Client: The target is antibiotic biosynthesis monooxygenase from Actinomycetota: MAFVVAATWRAVPGAEERIAKIIELLTPLSRAEEKVLFFQGQVDPDEPGTFLLYEQYADASGYADHRDTPHFRQYVLGEAIPQLASREVRTFHTIDPR

The starting antibody Fv, numbered sequentially along each chain, is: VH: EVQLVQSGAEVKKPGESLKISCKGSGYTFTKYFLGWVRQMPGKGLEWMGDIYPKASIATYSEKFKVQVTISADKSISTAYLQWSSLKASDTAMYYCARKGYSDDDSYYFILDYWGQGTLVTVSS VL: DIVMTQTPLSLSVTPGQPASISCRSSQSLLLSNGDHLLHWYLQKPGQSPQLLIYKVSNRASGVPDRFSGSGSGTDFTLKISRVEAEDVGVYYCSQSFQSPYTFGQGTKVEIK

The predicted pose of the binder on its target:
Amino acid sequence: MAFVVAATWRAVPGAEERIAKIIELLTPLSRAEEKVLFFQGQVDPDEPGTFLLYEQYADASGYADHRDTPHFRQYVLGEAIPQLASREVRTFHTIDPR
Amino acid sequence: EVQLVQSGAEVKKPGESLKISCKGSGYTFTKYFLGWVRQMPGKGLEWMGDIYPKASIATYSEKFKVQVTISADKSISTAYLQWSSLKASDTAMYYCARKGYSDDDSYYFILDYWGQGTLVTVSS
Amino acid sequence: DIVMTQTPLSLSVTPGQPASISCRSSQSLLLSNGDHLLHWYLQKPGQSPQLLIYKVSNRASGVPDRFSGSGSGTDFTLKISRVEAEDVGVYYCSQSFQSPYTFGQGTKVEIK
């Protein structure tokens, strides 16, 4: 059973390309974390500037570790959040097939 | 106290390989990016790239990404900059610098601590 | 790439007099929270660069208050209210707004 994080990011007008670039840089760094099972950003094809970051961790401690990384601190806290009109984070557990 | 200690000066010929080092102490090495900056003789500073030592993932300036390799050995808190084939134009001072935050509230890329530099001279 | 342009490239100052260095970026360094990702470094003769000012106007630890920074958008200024002999060196502005991070050409400050 994996711990899932679904984060919706909406860039302020004019910041869309910058947010996409931040996600490009963040992704390989996040994928290298021991407890990250899956990490993928997406852009809404009908709403440029609306992004979904879909993340799976071995357990909730993986997400706690992720938030303590230098790339989270720099790219998420330092660079992205100040350029977002909104950020909504939802957490789930996977429903695994029997 | 945070310190970055670099390997000593190098005199090389074109075509030779080289690997210079930067050893960090006084902080948790794997919690910070470590960057490399070039300064050509009589010139300014150029960011070459940095590395996340925990995962050995390097990010390069496009100018440098085919010219050098940035690596790290986290077990000895050491980052490396290496060339497979030096050119005379690689003659420069090379600095390592910690990429991080200089206070508790900073989450921005800032080169807060610098090594003493390694002079690399490449001449025939 | 964001190009950082400094003026002047060289500055000769009488001790005790003010100095001013301009830095211009090829695009805005402004975040939506009002911060600008513009920093200043000083490289004293024979030494490594050292952080002087971060985010336009915040002095790094141990930096005297005669150093001040200002500016917004694409235009930034470093001022030294009263230049001292220990302030000699090359001053660089730098941006961390986007990779690749870049520096200005440097401004050499000398005592005349």

Consultant: All structures and binding changes here are computed predictions, not laboratory measurements.

Client: How does H:Tyr52Thr/H:Phe109Gln change binding?

Consultant: It sharply erodes predicted binding. With H: and L: marking the heavy and light chains and target residues unprefixed, H:Tyr52 in CDR-H2 rests against Leu29, Pro70 and His71, while H:Phe109 in CDR-H3 grazes Gln74. Without these rings, the antibody cannot be placed reliably. Threonine may be too small to cover that patch.

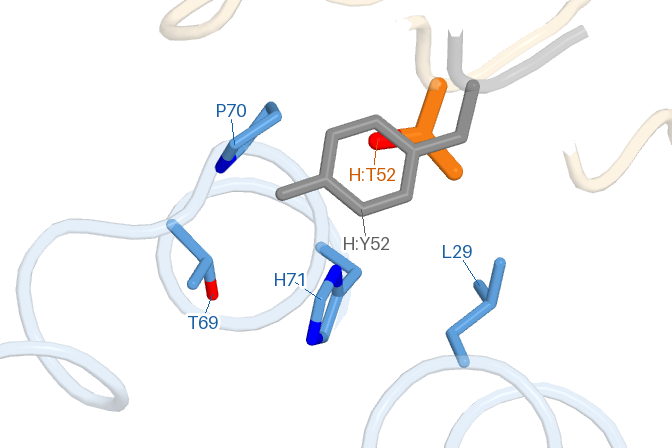
H:Tyr52Thr near Leu29, Pro70 and His71, with the old side chain gray, the new one orange and target residues blue. These views use one predicted model apiece and draw its polar contacts as dashes; the text follows the consensus of the predictions, so the two can differ.

Client: Is H:Phe33Trp/L:Leu31Tyr worth making?

Consultant: Probably not; binding is predicted to fall steeply. H:Phe33 in CDR-H1 also covers Leu29, Pro70 and His71, and L:Leu31 in CDR-L1 meets Pro82 and Gln83. The bulkier replacements may crowd these sites, but the modelled complex is too uncertain to tell.

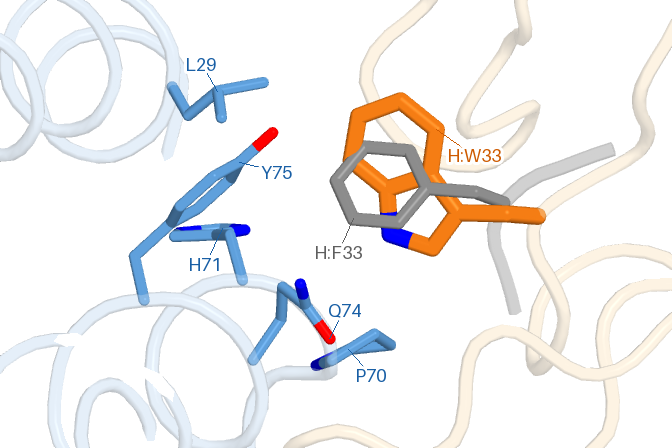
H:Phe33Trp beside Leu29, Pro70 and His71.

Client: Does binding rise after L:Leu31Phe/L:Leu37Ala?

Consultant: Yes, it rises in the prediction, making this variant the running best. L:Phe31 keeps the Pro82 contact but drops Gln83, and L:37 has no steady contact before or after. Aromatic rings often stack well on proline, though either substitution could be responsible.

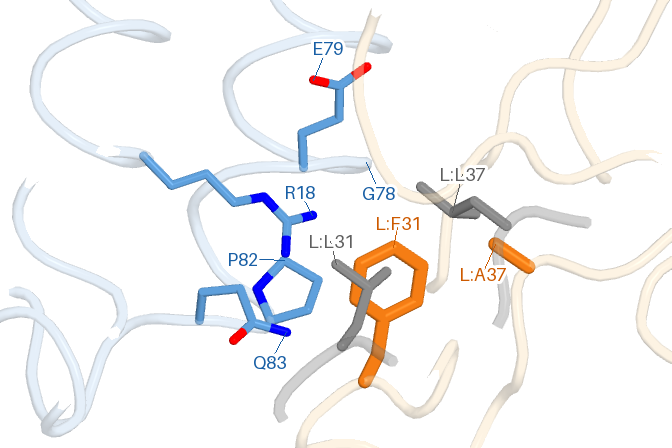
L:Leu31Phe/L:Leu37Ala with Pro82 and Gln83.

Client: True or false: H:Tyr107Phe/L:Leu30Asn weakens binding.

Consultant: False; predicted binding barely shifts, and the running best stays. Without its hydroxyl, H:107 in CDR-H3 retains Arg73 but loses Leu77, apparently at little cost. Neither residue at L:30 engages the target consistently.

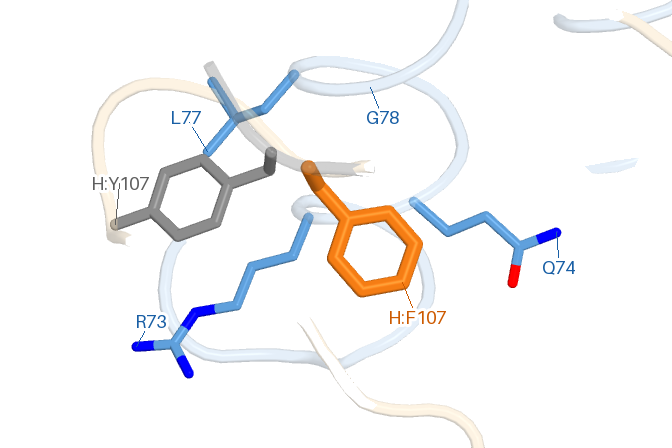
H:Tyr107Phe beside Arg73 and Leu77.

Client: Does H:Phe33Tyr/H:Ile57Val favour or disfavour binding?

Consultant: It strongly disfavours predicted binding, leaving no dependable bound arrangement. The added hydroxyl may fit poorly where H:Phe33 meets Leu29, Pro70 and His71, while valine shortens a CDR-H2 side chain that leans on Leu29.

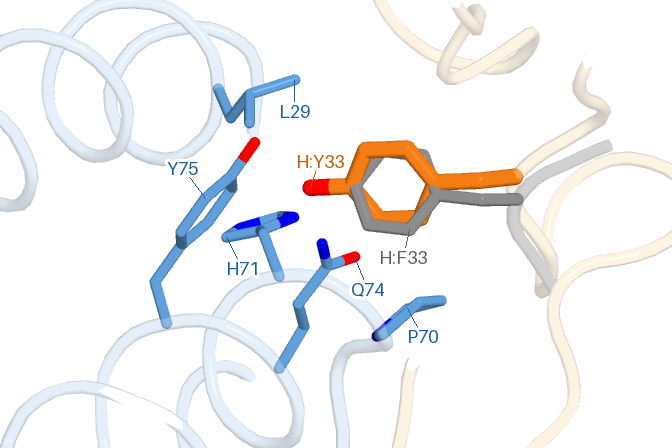
H:Phe33Tyr near Leu29, Pro70 and His71.

Client: What does H:Ile57Phe/L:Ser32Met do to binding?

Consultant: It greatly erodes predicted binding. H:Ile57 touches Leu29, and L:Ser32 hydrogen-bonds to the Pro82 backbone through both its own backbone and its hydroxyl. Methionine lacks that hydroxyl and both replacements add bulk, but their contacts cannot be modelled with confidence.

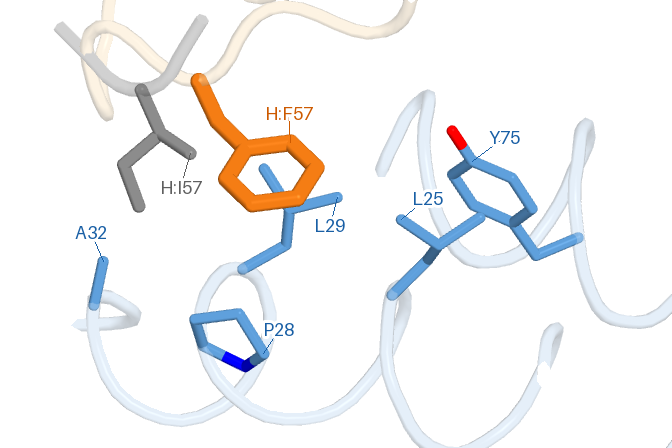
H:Ile57Phe near Pro28, Leu29 and Ala32.

Client: What about H:Ile57Leu/L:Ser32Thr? Worth it?

Consultant: Probably not; binding is expected to fall. H:Leu57 reaches Pro28 as well as Leu29, but L:Thr32 merely rests on Pro82, without serine's hydrogen bonds. Their loss plausibly outweighs the extra nonpolar contact.

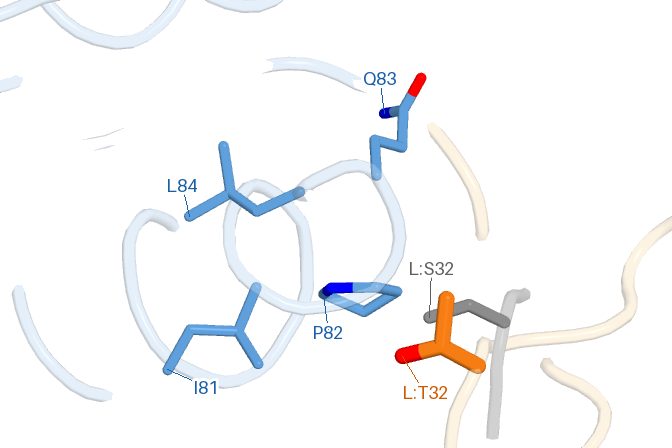
L:Ser32Thr beside Pro82 and Gln83.

Client: Does binding go up with H:Lys99Arg/L:Gln98Arg?

Consultant: No, predicted binding falls. H:Arg99 in CDR-H3 preserves lysine's hydrogen bond to Gln74 and adds packing. In CDR-L3, however, L:Gln98's hydrogen bond and packing with Arg18 give way to two neighbouring positive charges, so repulsion is a likely cause.

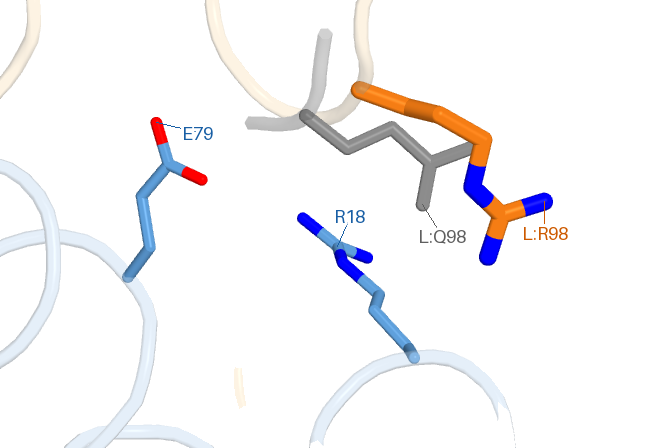
L:Gln98Arg with Arg18 and Glu79.

Client: True or false: H:Phe109Val/L:Ser99Thr makes a weaker binder.

Consultant: False, it is predicted to be much stronger and becomes the running best. Neither old residue holds a steady contact. Now H:Val109 sits against Gln74, while L:Thr99 in CDR-L3 touches Leu25 and hydrogen-bonds to Glu79, a mixed site that seems to suit threonine's methyl and hydroxyl. H:Tyr108 also gains contact with Pro82, and L:Phe97 with Gln83. The credit belongs to the pair.

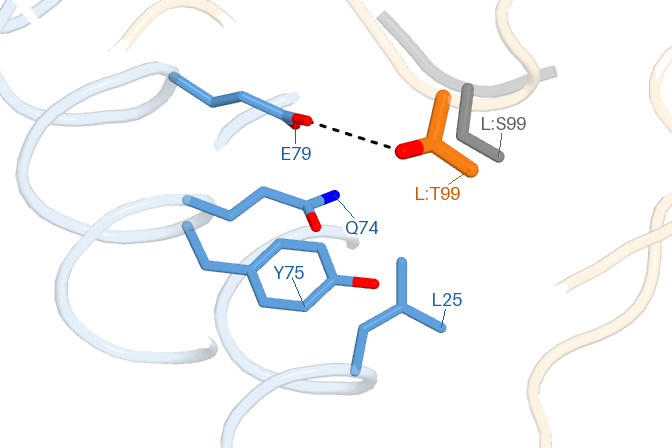
L:Ser99Thr near Leu25 and Glu79.

Client: Is H:Phe33Glu/L:Phe31Leu favourable for binding?

Consultant: It is computed to be highly unfavourable. H:Phe33 spans Leu29, Pro70, His71 and Gln74, whereas glutamate keeps only Pro70, its charge probably ill suited to this partly nonpolar patch. L:Leu31 loses Gln83. Elsewhere, H:Tyr108 leaves Gly78 and Pro82, and the L:Thr99 bond to Glu79 breaks.

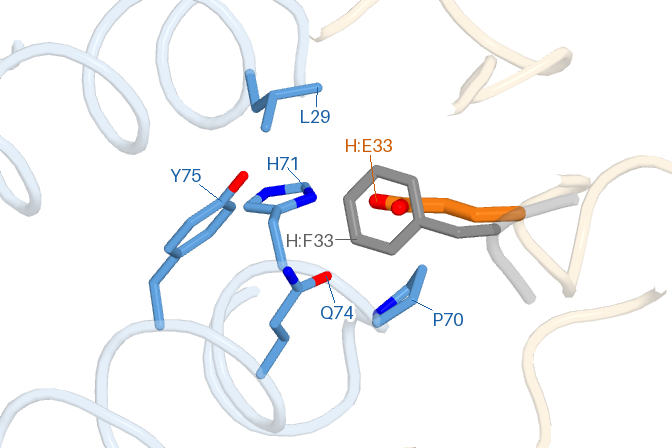
H:Phe33Glu with Leu29, Pro70, His71 and Gln74.

Client: How does H:Thr59Leu/H:Tyr107Asp affect binding?

Consultant: It severely erodes modelled binding. H:59 in CDR-H2 goes from brushing Leu25 and Tyr75 to resting on Tyr75, and H:Asp107 retains Arg73 and Leu77, so the local contacts don't explain the drop. The losses lie elsewhere: H:Tyr108 with Pro82, L:Phe31 with Gln83, and L:Thr99 with Glu79.

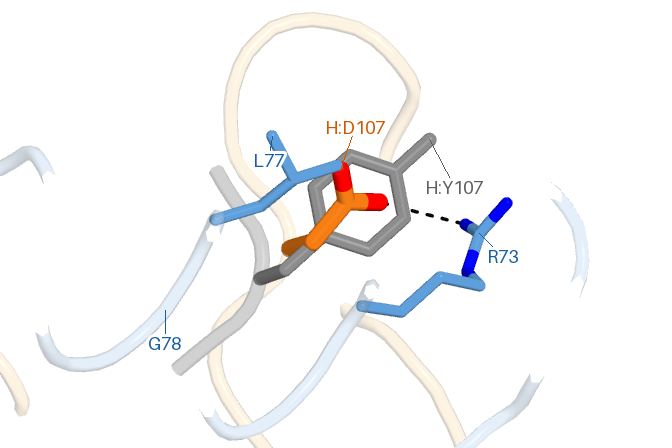
H:Tyr107Asp beside Arg73 and Leu77.

Client: Would H:Tyr32His/H:Tyr108Phe be worthwhile?

Consultant: Probably not; weaker binding is predicted. H:32 in CDR-H1 only skims Pro70 either way. H:Tyr108 in CDR-H3 lies against Gly78 and Pro82, but phenylalanine just grazes Gly78, suggesting the hydroxyl helps seat the ring. Glu79 also loses its bond to L:Thr99 and its packing with L:Tyr101.

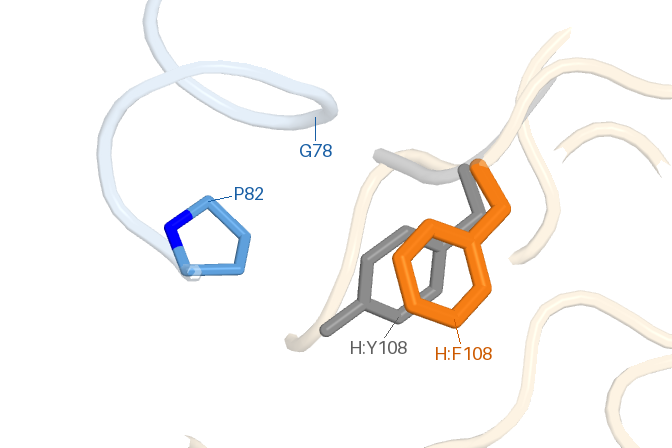
H:Tyr108Phe beside Gly78 and Pro82.

Client: Does L:Asn33Phe/L:Thr99Val raise binding?

Consultant: No, computed binding falls. L:33 in CDR-L1 goes from brushing Pro82 to covering Ile81 and Pro82. Valine resembles threonine in shape but cannot hydrogen-bond to Glu79 through its side chain, and it loses Leu25, which may cost more than the new ring adds. H:Tyr108 also slips off Pro82, and L:Tyr101 stops packing against Glu79.

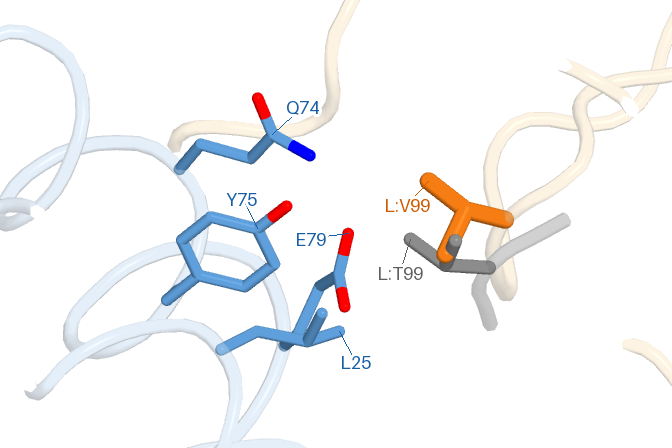
L:Thr99Val near Leu25 and Glu79.

Client: True or false: L:Phe31Leu/L:Phe97Leu weakens binding.

Consultant: True, it is predicted to be far weaker. L:Phe31 covers Pro82 and Gln83, and L:Phe97 in CDR-L3 meets Gln83. The leucines only graze Pro82 and Glu79 respectively, perhaps for lack of broad, flat surfaces. H:Ile57 gains Pro28, but other contacts with Pro82 and Glu79 disappear.

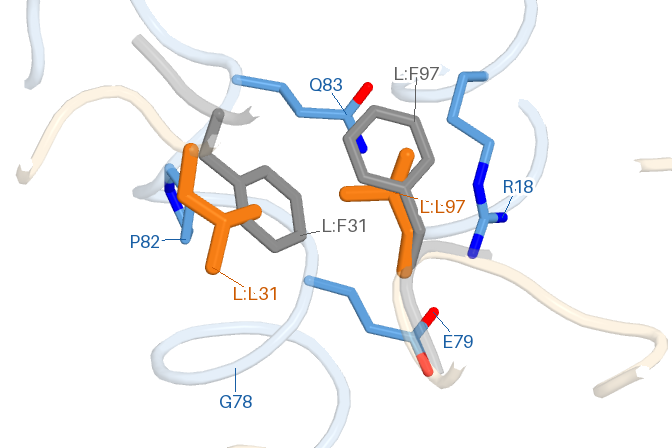
L:Phe31Leu/L:Phe97Leu with Glu79, Pro82 and Gln83.

Client: Does H:Phe33His/L:Gln98Glu favour binding or not?

Consultant: It disfavours predicted binding. L:Glu98 turns packing against Arg18 into a salt bridge, while the more polar H:His33 keeps Leu29, Pro70 and His71 but loses Gln74. H:Ile57 gains Ala32, yet H:Tyr108 loses Pro82, L:Phe97 loses Gln83, and L:Thr99 loses its Glu79 bond. The charge pairing apparently cannot compensate.

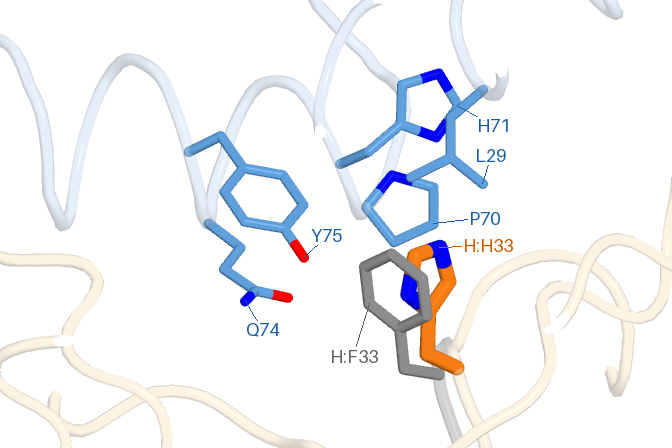
H:Phe33His with Leu29, Pro70, His71 and Gln74.

Client: Briefly, how does L:Phe31Asn/L:Asn33Met change binding?

Consultant: It erodes predicted binding. L:Asn31 holds Pro82 but not Gln83, and L:Met33 gives up a faint touch on Pro82. H:Tyr108 also leaves Gly78 and Pro82, so the L:Phe31 ring may help support neighbouring contacts.

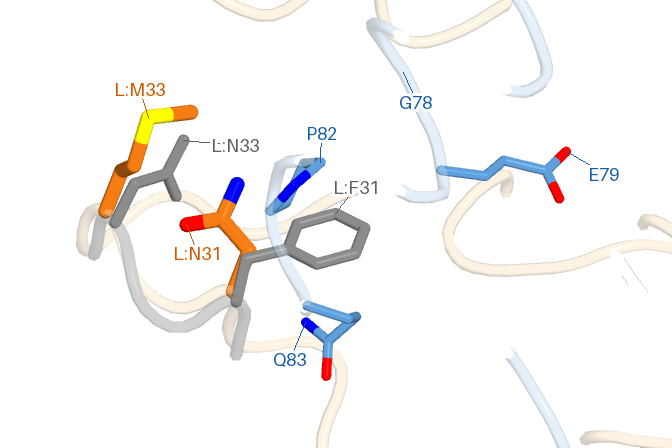
L:Phe31Asn/L:Asn33Met near Gly78, Pro82 and Gln83.

Client: Is H:Tyr32Phe/H:Tyr52Phe worth a try?

Consultant: Probably not; a large fall in binding is predicted. H:Phe32 loses a marginal Pro70 contact, and H:Phe52 still covers Leu29, Pro70 and His71. Glu79 loses its L:Thr99 bond and L:Tyr101 packing, but the local contacts don't explain why removing two hydroxyls costs so much.

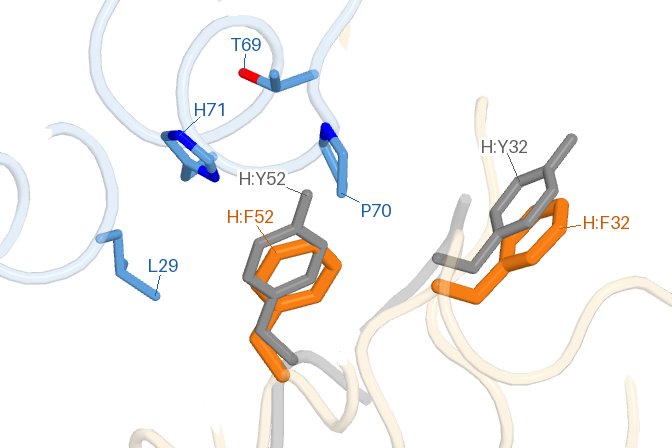
H:Tyr32Phe/H:Tyr52Phe near Leu29, Pro70 and His71.

Client: Does binding increase after H:Phe33Trp/L:Gln98Leu?

Consultant: No, predicted binding falls sharply, and no trustworthy complex emerges. Tryptophan may overfill H:Phe33's site among Leu29, Pro70, His71 and Gln74, while leucine removes a polar neighbour of Arg18.

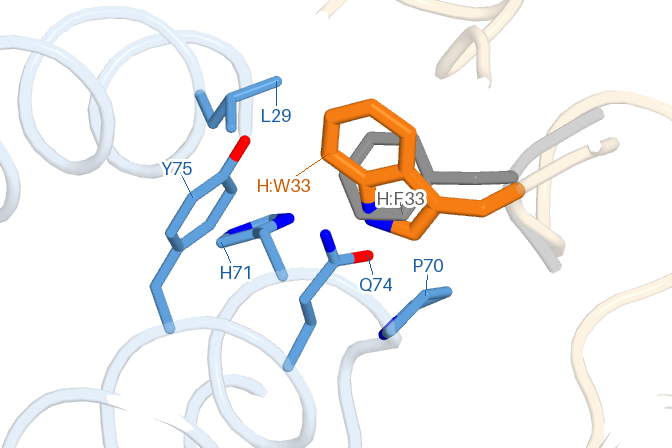
H:Phe33Trp with Leu29, Pro70, His71 and Gln74.

Client: Which design is best overall?

Consultant: The one carrying H:Phe109Val/L:Leu31Phe/L:Leu37Ala/L:Ser99Thr, which has a confidently modelled interface and is predicted to bind far better than the start: VH: EVQLVQSGAEVKKPGESLKISCKGSGYTFTKYFLGWVRQMPGKGLEWMGDIYPKASIATYSEKFKVQVTISADKSISTAYLQWSSLKASDTAMYYCARKGYSDDDSYYVILDYWGQGTLVTVSS VL: DIVMTQTPLSLSVTPGQPASISCRSSQSLLFSNGDHALHWYLQKPGQSPQLLIYKVSNRASGVPDRFSGSGSGTDFTLKISRVEAEDVGVYYCSQSFQTPYTFGQGTKVEIK

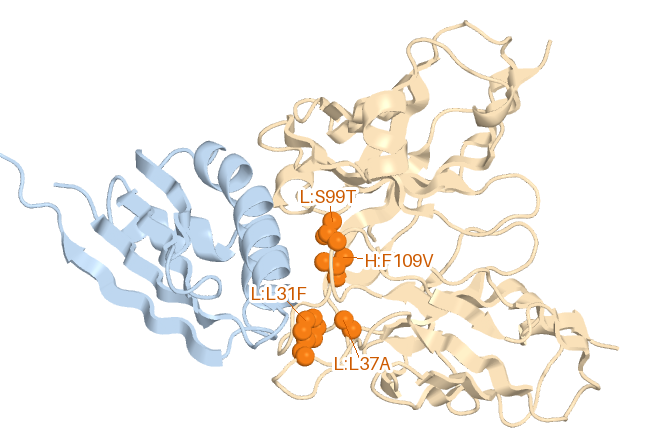
The whole final complex, with the target pale blue, the binder pale orange and side chains that differ from the start as orange spheres.

Client: What does this target want from a binder?

Consultant: The predictions favour aromatic rings on two patches: H:Phe33 and H:Tyr52 over Leu29, Pro70 and His71, and H:Tyr108, L:Phe31 and L:Phe97 around Gly78, Pro82 and Gln83. H:Ile57 adds nonpolar contact with Leu29, H:Tyr101 and H:Tyr107 lie along Arg73, and compact H:Val109 fits against Gln74.

They also favour well-placed hydrogen-bonding groups: L:Ser32 for the Pro82 backbone, H:Lys99 for Gln74, L:Thr99 for Glu79, and L:Tyr101 for both Gln74 and Glu79.

They argue against replacing H:Phe33, enlarging L:Ser32, putting positive charge beside Arg18, trading the light-chain phenylalanines for smaller residues, or stripping hydroxyls from H:Tyr52, H:Tyr108 or L:Thr99. Because the substitutions come in pairs, each single-position preference remains an inference.